Q: The target is a MaoC-like domain-containing protein from Lachnospiraceae.

Target sequence: MMQIIHAACAHDQHTFDGWVIGKAFYGRYDDPEPVSFETRTQRMRQGYARLSSKGYDKERNLVQDLVLVLVDPSCVNGVTRRDTYTDVFPGRPMHGLTFPSEGLKRFLRDSGDTNPIHHGKQAVVPGLWILERLQGIWQCEAAQAADTDPDDHGLPLGFHIRFFHPVRTGQTVQLVCTENAITGVCGGLIYFHLQVNKL

Starting minibinder: SRRERAFRDFLQDVKDLLEDFFGDDEWSSDDDEGDDSPEGRFRRHMRRQMMYLVRAFIRNHLRKFLAQ

The two are predicted to dock like this:
């Protein structure tokens, strides 16, 4: 996952400084790690962009895909209503998720993400770091499923994540899980929602 | 005319925005409308939150179009 994240972050570097991810898709289509990438801006509008990065194995097969929908917060100033969700959350609570500064520094180094919003006392947590963390959690939960069929690699898989509020360092986000979704909640607000689908 | 072309471009930007945020099948609206389960209520809440973002974006684009 980190290599395709790096390819996406290197594309048109600085063009999206100050922007946030509104939505992302990560497709894992086969087991081989990608060795080459094709990254492009598929759509560019005022304050909004769609990026695509495709990862290919050494035989030129498409093995991973990353699609980002980026938003300039200045174009949607005050956009997110802070409507709390007071109803029953579907699923089971898990542990809280935290974003320590040392992990942030490692992610920024490895991804090549230079976005200035990820620095400072209450830095915005990178959405792709959240996606990486949640994919890892989901994969561990799937691997612990009793008597997993060894012939079922579970691929191809799609990971769809939506971001409703920026997560900041110092926050603890409570995770709530269903069979195919992980939701991040803090103070009654939904910060992000991951949906995992068999493709 | 120049004004007609600008309005068509605005409408196309709105269509593209809606497709990029809601074009995936997991947010199909028909199953959600009558679903009063915790899952249905939760999906409606999330769709509403994403729609606030989209509405603010459309408002900002419309404002800029009208200022031309």
């Amino acid at each position: 996952m980190m290599q395709i994240i790096h390819a996406a972050c290197a594309h048109d570097q600085h063009t999206f400084d100050g922007w946030v991810i509104g939505k992302a898709f990560y497709g894992r289509y086969d087991d081989p790690e990608p060795v080459s990438f094709e990254t492009r801006t598929q759509r560019m509008r005022q304050g909004y962009a769609r990026l695509s990065s495709k990862g290919y194995d050494k035989e030129r097969n498409l093995v991973q895909d990353l699609v980002l929908v980026l938003v300039d917060p200045s174009c949607v100033n005050g956009v997110t209503r802070r409507d709390t969700y007071t109803d029953v959350f579907p699923g089971r609570p898990m542990h809280g998720l935290t974003f320590p500064s040392e992990g942030l520094k490692r992610f920024l180094r490895d991804s090549g993400d230079t976005n200035p919003i990820h620095h400072g006392k209450q830095a915005v947590v990178p959405g792709l770091w959240i996606l990486e963390r949640l994919q890892g959690i989901w994969q561990c939960e799937a691997a612990q499923a009793a008597d997993t069929d060894p012939d079922d690699h579970g691929l191809p898989l799609g990971f769809h994540i939506r971001f409703f509020h920026p997560v900041r360092t110092g926050q603890t986000v409570q995770l709530v899980c269903t069979e195919n979704a992980i939701t991040g909640v803090c103070g009654g607000l939904i910060y992000f929602h991951l949906q995992v689908n068999k493709l | 005319s120049r004004r007609e072309r600008a309005f068509r471009d605005f409408l196309q930007d709105v269509k593209d925005l809606l497709e990029d945020f809601f074009g995936d099948d997991e947010w199909s609206s028909d199953d959600d409308e009558g679903d009063d389960s915790p899952e249905g209520r939760f999906r409606r809440h999330m769709r509403r939150q994403m729609m606030y973002l989209v509405r603010a974006f459309i408002r900002n684009h419309l404002r800029k179009f009208l200022a031309q």

All structures and binding outcomes discussed here are computed rather than measured.

What does K to D at position 64 of the binder do?

A: Predicted affinity stays about level, so the starting design remains the current lead. K64, on helix 3, rests against the target's Q46, which the shorter aspartate only grazes. Binder F57 picks up a contact with target C75. The lysine appears dispensable.

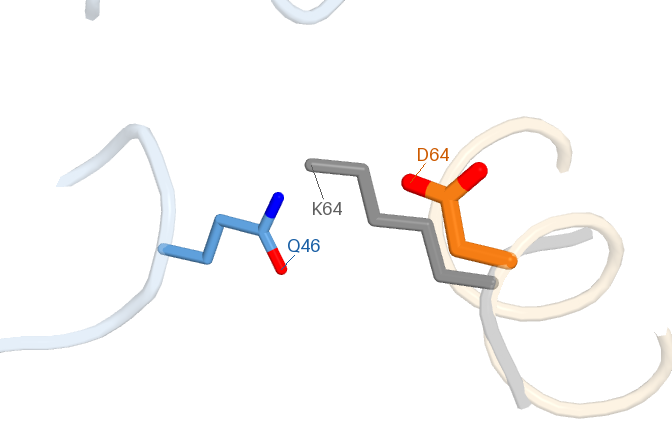
K to D at position 64 beside target Q46, with the old side chain gray, the new one orange and the target's residues blue. The close-ups each come from a single predicted structure, whose polar contacts are dashed; the text follows the consensus of the predictions, so the two can differ.

Q: What about L to I at position 17?

A: This mutant comes out ahead in the prediction and becomes the current lead. Both side chains reach from helix 1 to lie against the target's Y48. Isoleucine branches closer to the backbone, which changes its shape, but the contacts do not explain the gain.

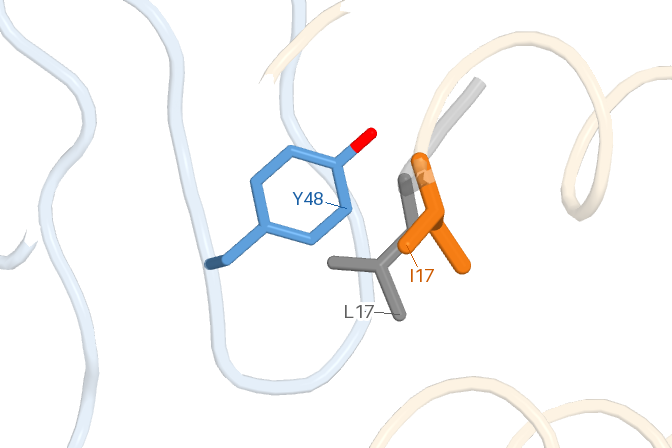
L to I at position 17, next to target Y48.

Q: How does R to D at position 41 fare?

A: Predicted affinity decreases, so R41 stays. This helix 3 arginine lies against D87 in a target loop and forms a salt bridge with it. Aspartate holds no lasting contact, and neighbouring binder F42 loses its backbone hydrogen bond to target Y85. Replacing an attractive charge pair with two acids probably unsettles this patch.

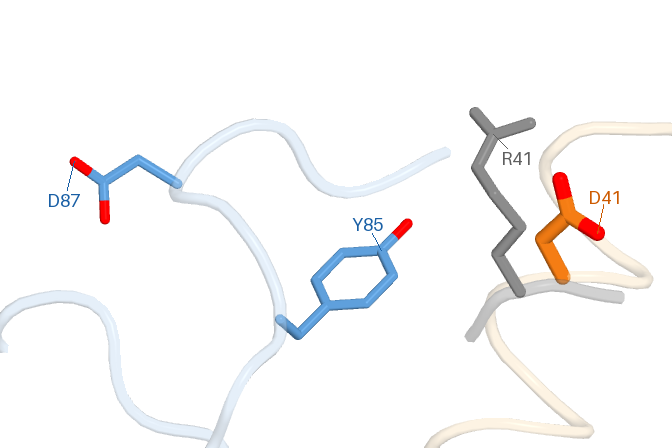
R to D at position 41, with target Y85 and D87.

Q: And Y to I at position 52?

A: The prediction is essentially unchanged, and the current lead keeps its tyrosine. Either residue at this helix 3 site leans on the target's R81, suggesting that the contact does not require an aromatic ring.

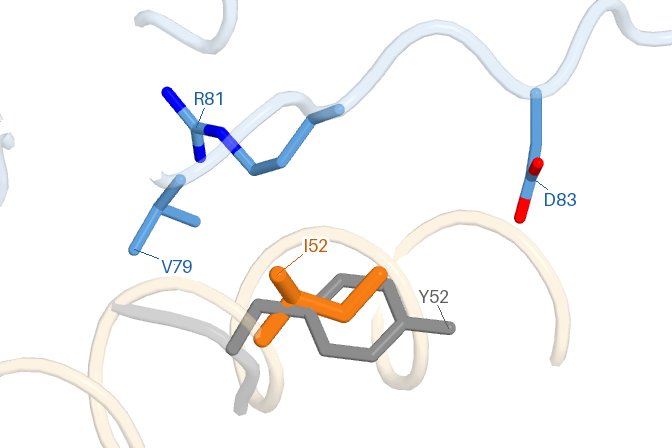
Y to I at position 52, near target V79, R81 and D83.

Q: What happens with W to K at position 27?

A: The mutant is expected to bind about as well, and it is not carried forward. W27, in the binder's loop, touches the target's R162, F164 and H193, whereas lysine settles on nothing. Despite its size, the tryptophan seems to contribute little.

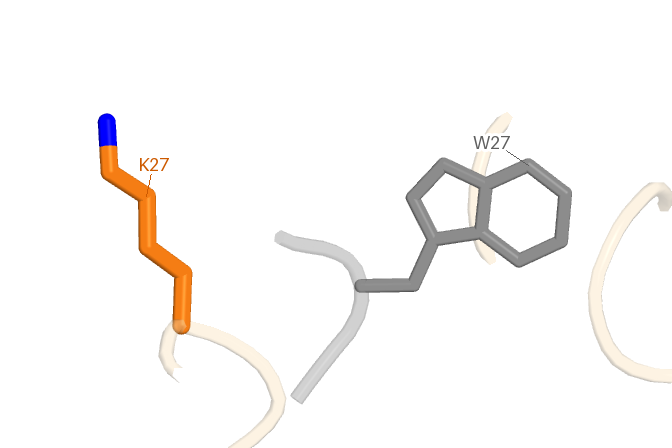
W to K at position 27, with the earlier binder laid onto the new pose.

Q: What does I to S at position 17 give?

A: It draws level in the prediction, so I17 stays. Serine still touches the target's Y48 and adds hydrogen bonds to it, including one through the backbone, while binder H61 gains a contact with target R45. These may make up for the lost hydrophobic surface.

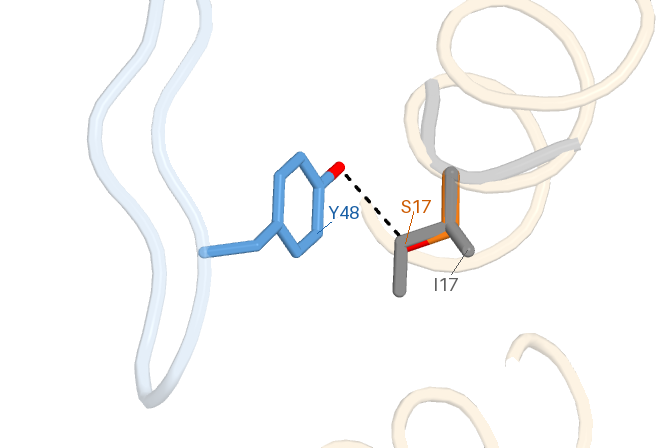
I to S at position 17, beside target Y48.

Q: How about W to Y at position 27?

A: Predicted affinity hardly moves, and the current lead stands. The smaller ring keeps the contacts with target R162 and H193 but gives up F164, which fits the idea of a tolerant loop position.

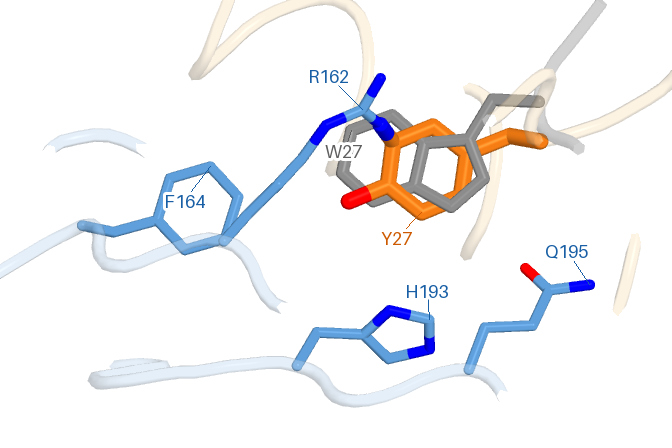
W to Y at position 27, with target R162, F164, H193 and Q195.

Q: What is the effect of D to Y at position 20?

A: The mutant is expected to be a weaker binder and is dropped. D20, on helix 1, forms salt bridges with the target's R43 and R50 and a hydrogen bond with its Y48. Tyrosine keeps a backbone hydrogen bond to target K23 and spreads across R43, Y48, R50 and V69, but that packing apparently cannot replace the lost polar interactions.

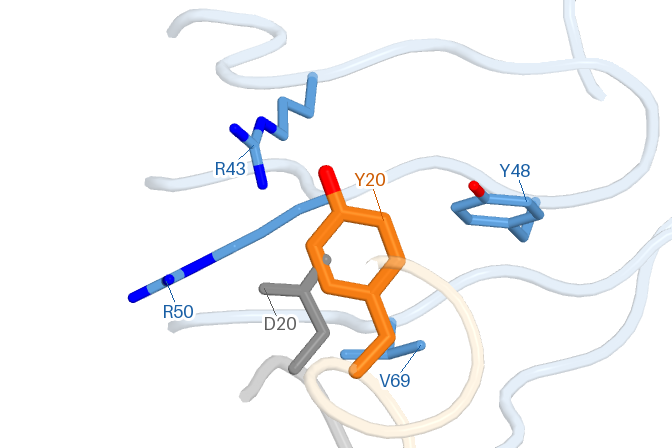
D to Y at position 20, among target R43, Y48, R50 and V69.

Q: And D to K at position 20?

A: It comes out far behind in the prediction, so D20 is retained. The complex cannot be modelled reliably, leaving the lysine's contacts unknown. A likely explanation is that it both removes the salt bridges, as tyrosine does, and brings a positive charge toward the target's R43 and R50.

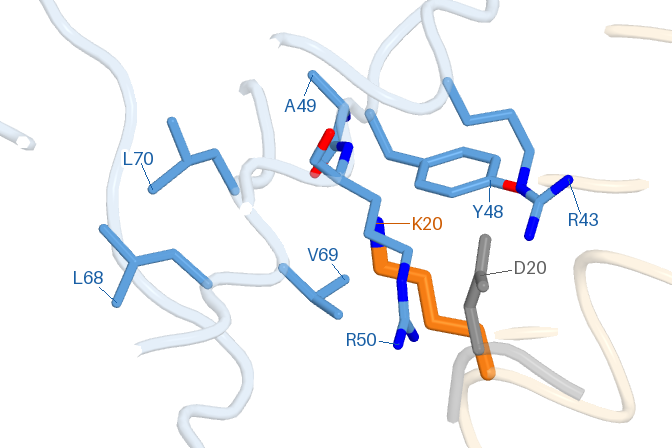
D to K at position 20, laid onto the earlier design's pose near target R43, Y48, R50 and V69.

Q: What comes of R to W at position 59?

A: There is no appreciable change in predicted affinity, and arginine stays. On helix 3, R59 only brushes the target's V79, and tryptophan finds no stable partner. The position seems too peripheral for extra bulk to matter.

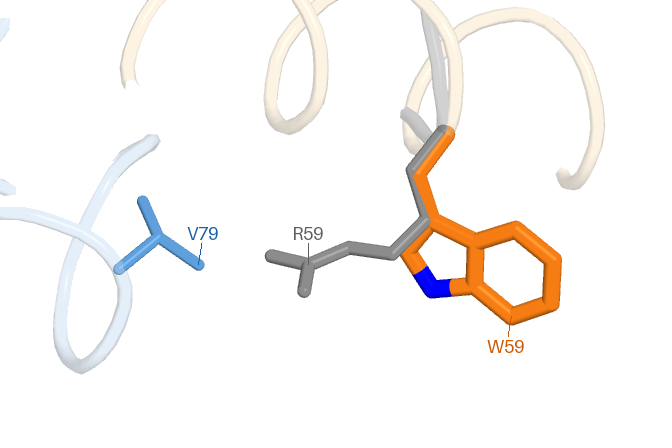
R to W at position 59, near target V79.

Q: What about F to L at position 57?

A: Predicted affinity increases, and L57 joins I17 in the current lead. Phenylalanine at this helix 3 site meets the target's G47, Y48, V71 and V76, and leucine keeps all but G47. A smaller, more flexible side chain may fit this largely hydrophobic patch more comfortably, though no new contact accounts for the gain.

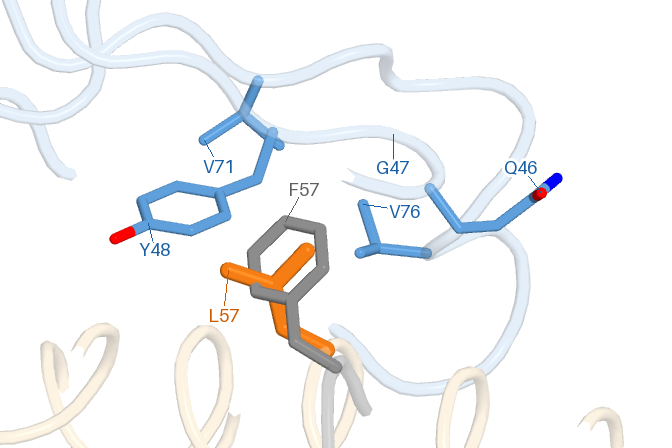
F to L at position 57, with target G47, Y48, V71 and V76.

Q: How do R to E at position 41 and M to L at position 50 do together?

A: The pair comes out behind in the prediction, and neither is kept. Glutamate loses the salt bridge to target D87, and binder F42 loses both its packing and its backbone hydrogen bond with target Y85. Farther along helix 3, methionine lies across the target's R162 and F164, which leucine scarcely reaches. The result echoes the aspartate at position 41, but the cost cannot be assigned to either mutation alone.

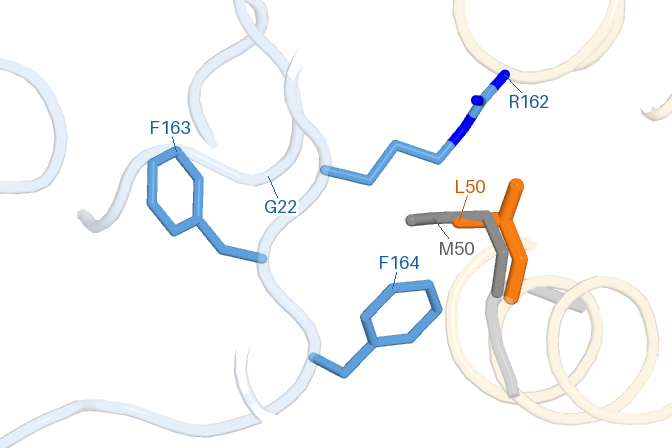
M to L at position 50, with target G22, R162, F163 and F164.

Q: What does F to Y at position 21 do?

A: A weaker binder is expected, so phenylalanine remains. From helix 1, F21 nestles against the target's G22, K23, Y48 and V69. Tyrosine retains only the K23 contact and a backbone hydrogen bond to target R162. Its hydroxyl may be hard to accommodate in this snug, mostly nonpolar spot.

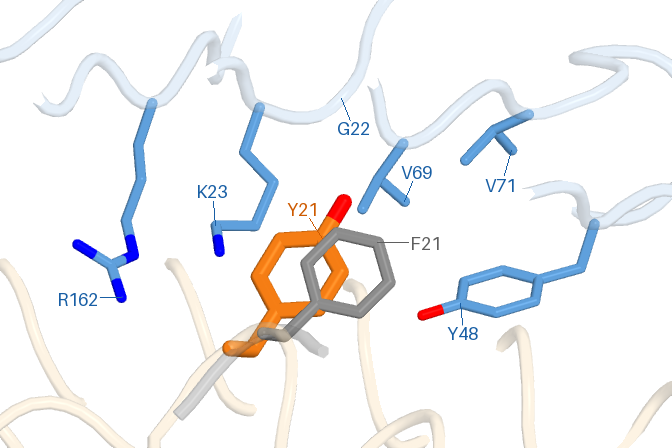
F to Y at position 21, among target G22, K23, Y48, V69, V71 and R162.

Q: What about W to Y at position 27, now with L57 in the binder?

A: The prediction is again a tie, leaving the current lead as it is. Here tryptophan touches only the target's R162. Tyrosine keeps that contact and adds packing and a hydrogen bond with target H193, to no evident benefit.

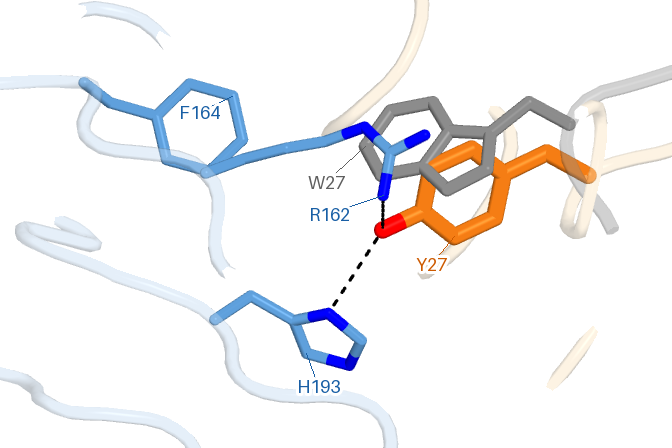
W to Y at position 27, beside target R162, F164 and H193.

Q: And W to E at position 27 combined with F to L at position 42?

A: This mutant is expected to be a stronger binder and becomes the current lead. Glutamate gives up the loop residue's contact with target R162. On helix 3, leucine keeps the backbone hydrogen bond to target Y85 and the packing against Y85, F89 and P90, but no longer reaches T183, I190 or H193. Elsewhere, binder F21, P38 and L57 gain contacts with target V71, P90 and G47, respectively. The binder may be seating itself better overall, although neither mutation can be credited separately.

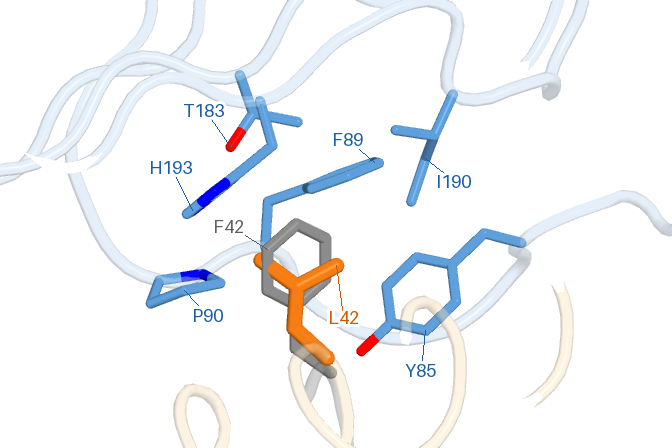
F to L at position 42, with target Y85, F89, P90, T183, I190 and H193.

Q: Which design is best overall?

A: The current lead, which comes out far ahead of the start in the prediction. It carries L to I at position 17, W to E at position 27, F to L at position 42 and F to L at position 57.

Final sequence: SRRERAFRDFLQDVKDILEDFFGDDEESSDDDEGDDSPEGRLRRHMRRQMMYLVRALIRNHLRKFLAQ

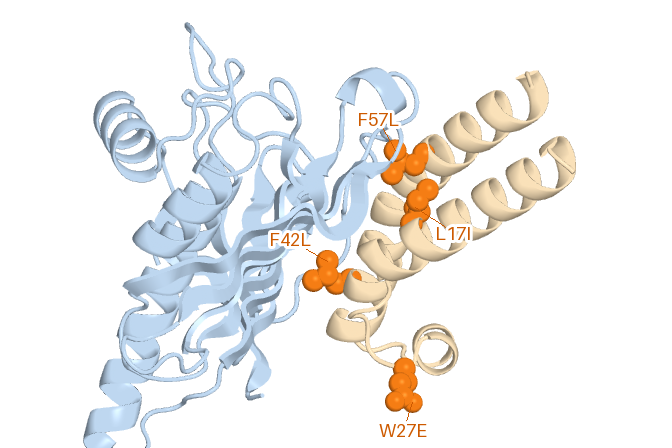
The whole final complex, with the target pale blue, the binder pale orange and the side chains that differ from the start as orange spheres.

Q: What does this target want from a binder?

A: The predictions favor matched charges: an acid at binder position 20, facing the target's R43 and R50, and arginine at position 41, facing its D87. In the final model, binder D13, D16, D24 and D25 also form salt bridges with basic target residues, though no mutant tests them.

For packing, they favor phenylalanine at position 21 and leucine at 57, around the target's Y48 and nearby valines, with isoleucine or serine at 17. Leucine at 42, against target Y85, F89 and P90, is supported only in combination with glutamate at 27. Methionine at 50 is the cautious choice beside target R162 and F164.

Binder positions 27, 52, 59 and 64 tolerate the replacements tried. The predictions argue against an acid at 41, tyrosine at 20 or 21, and above all lysine at 20.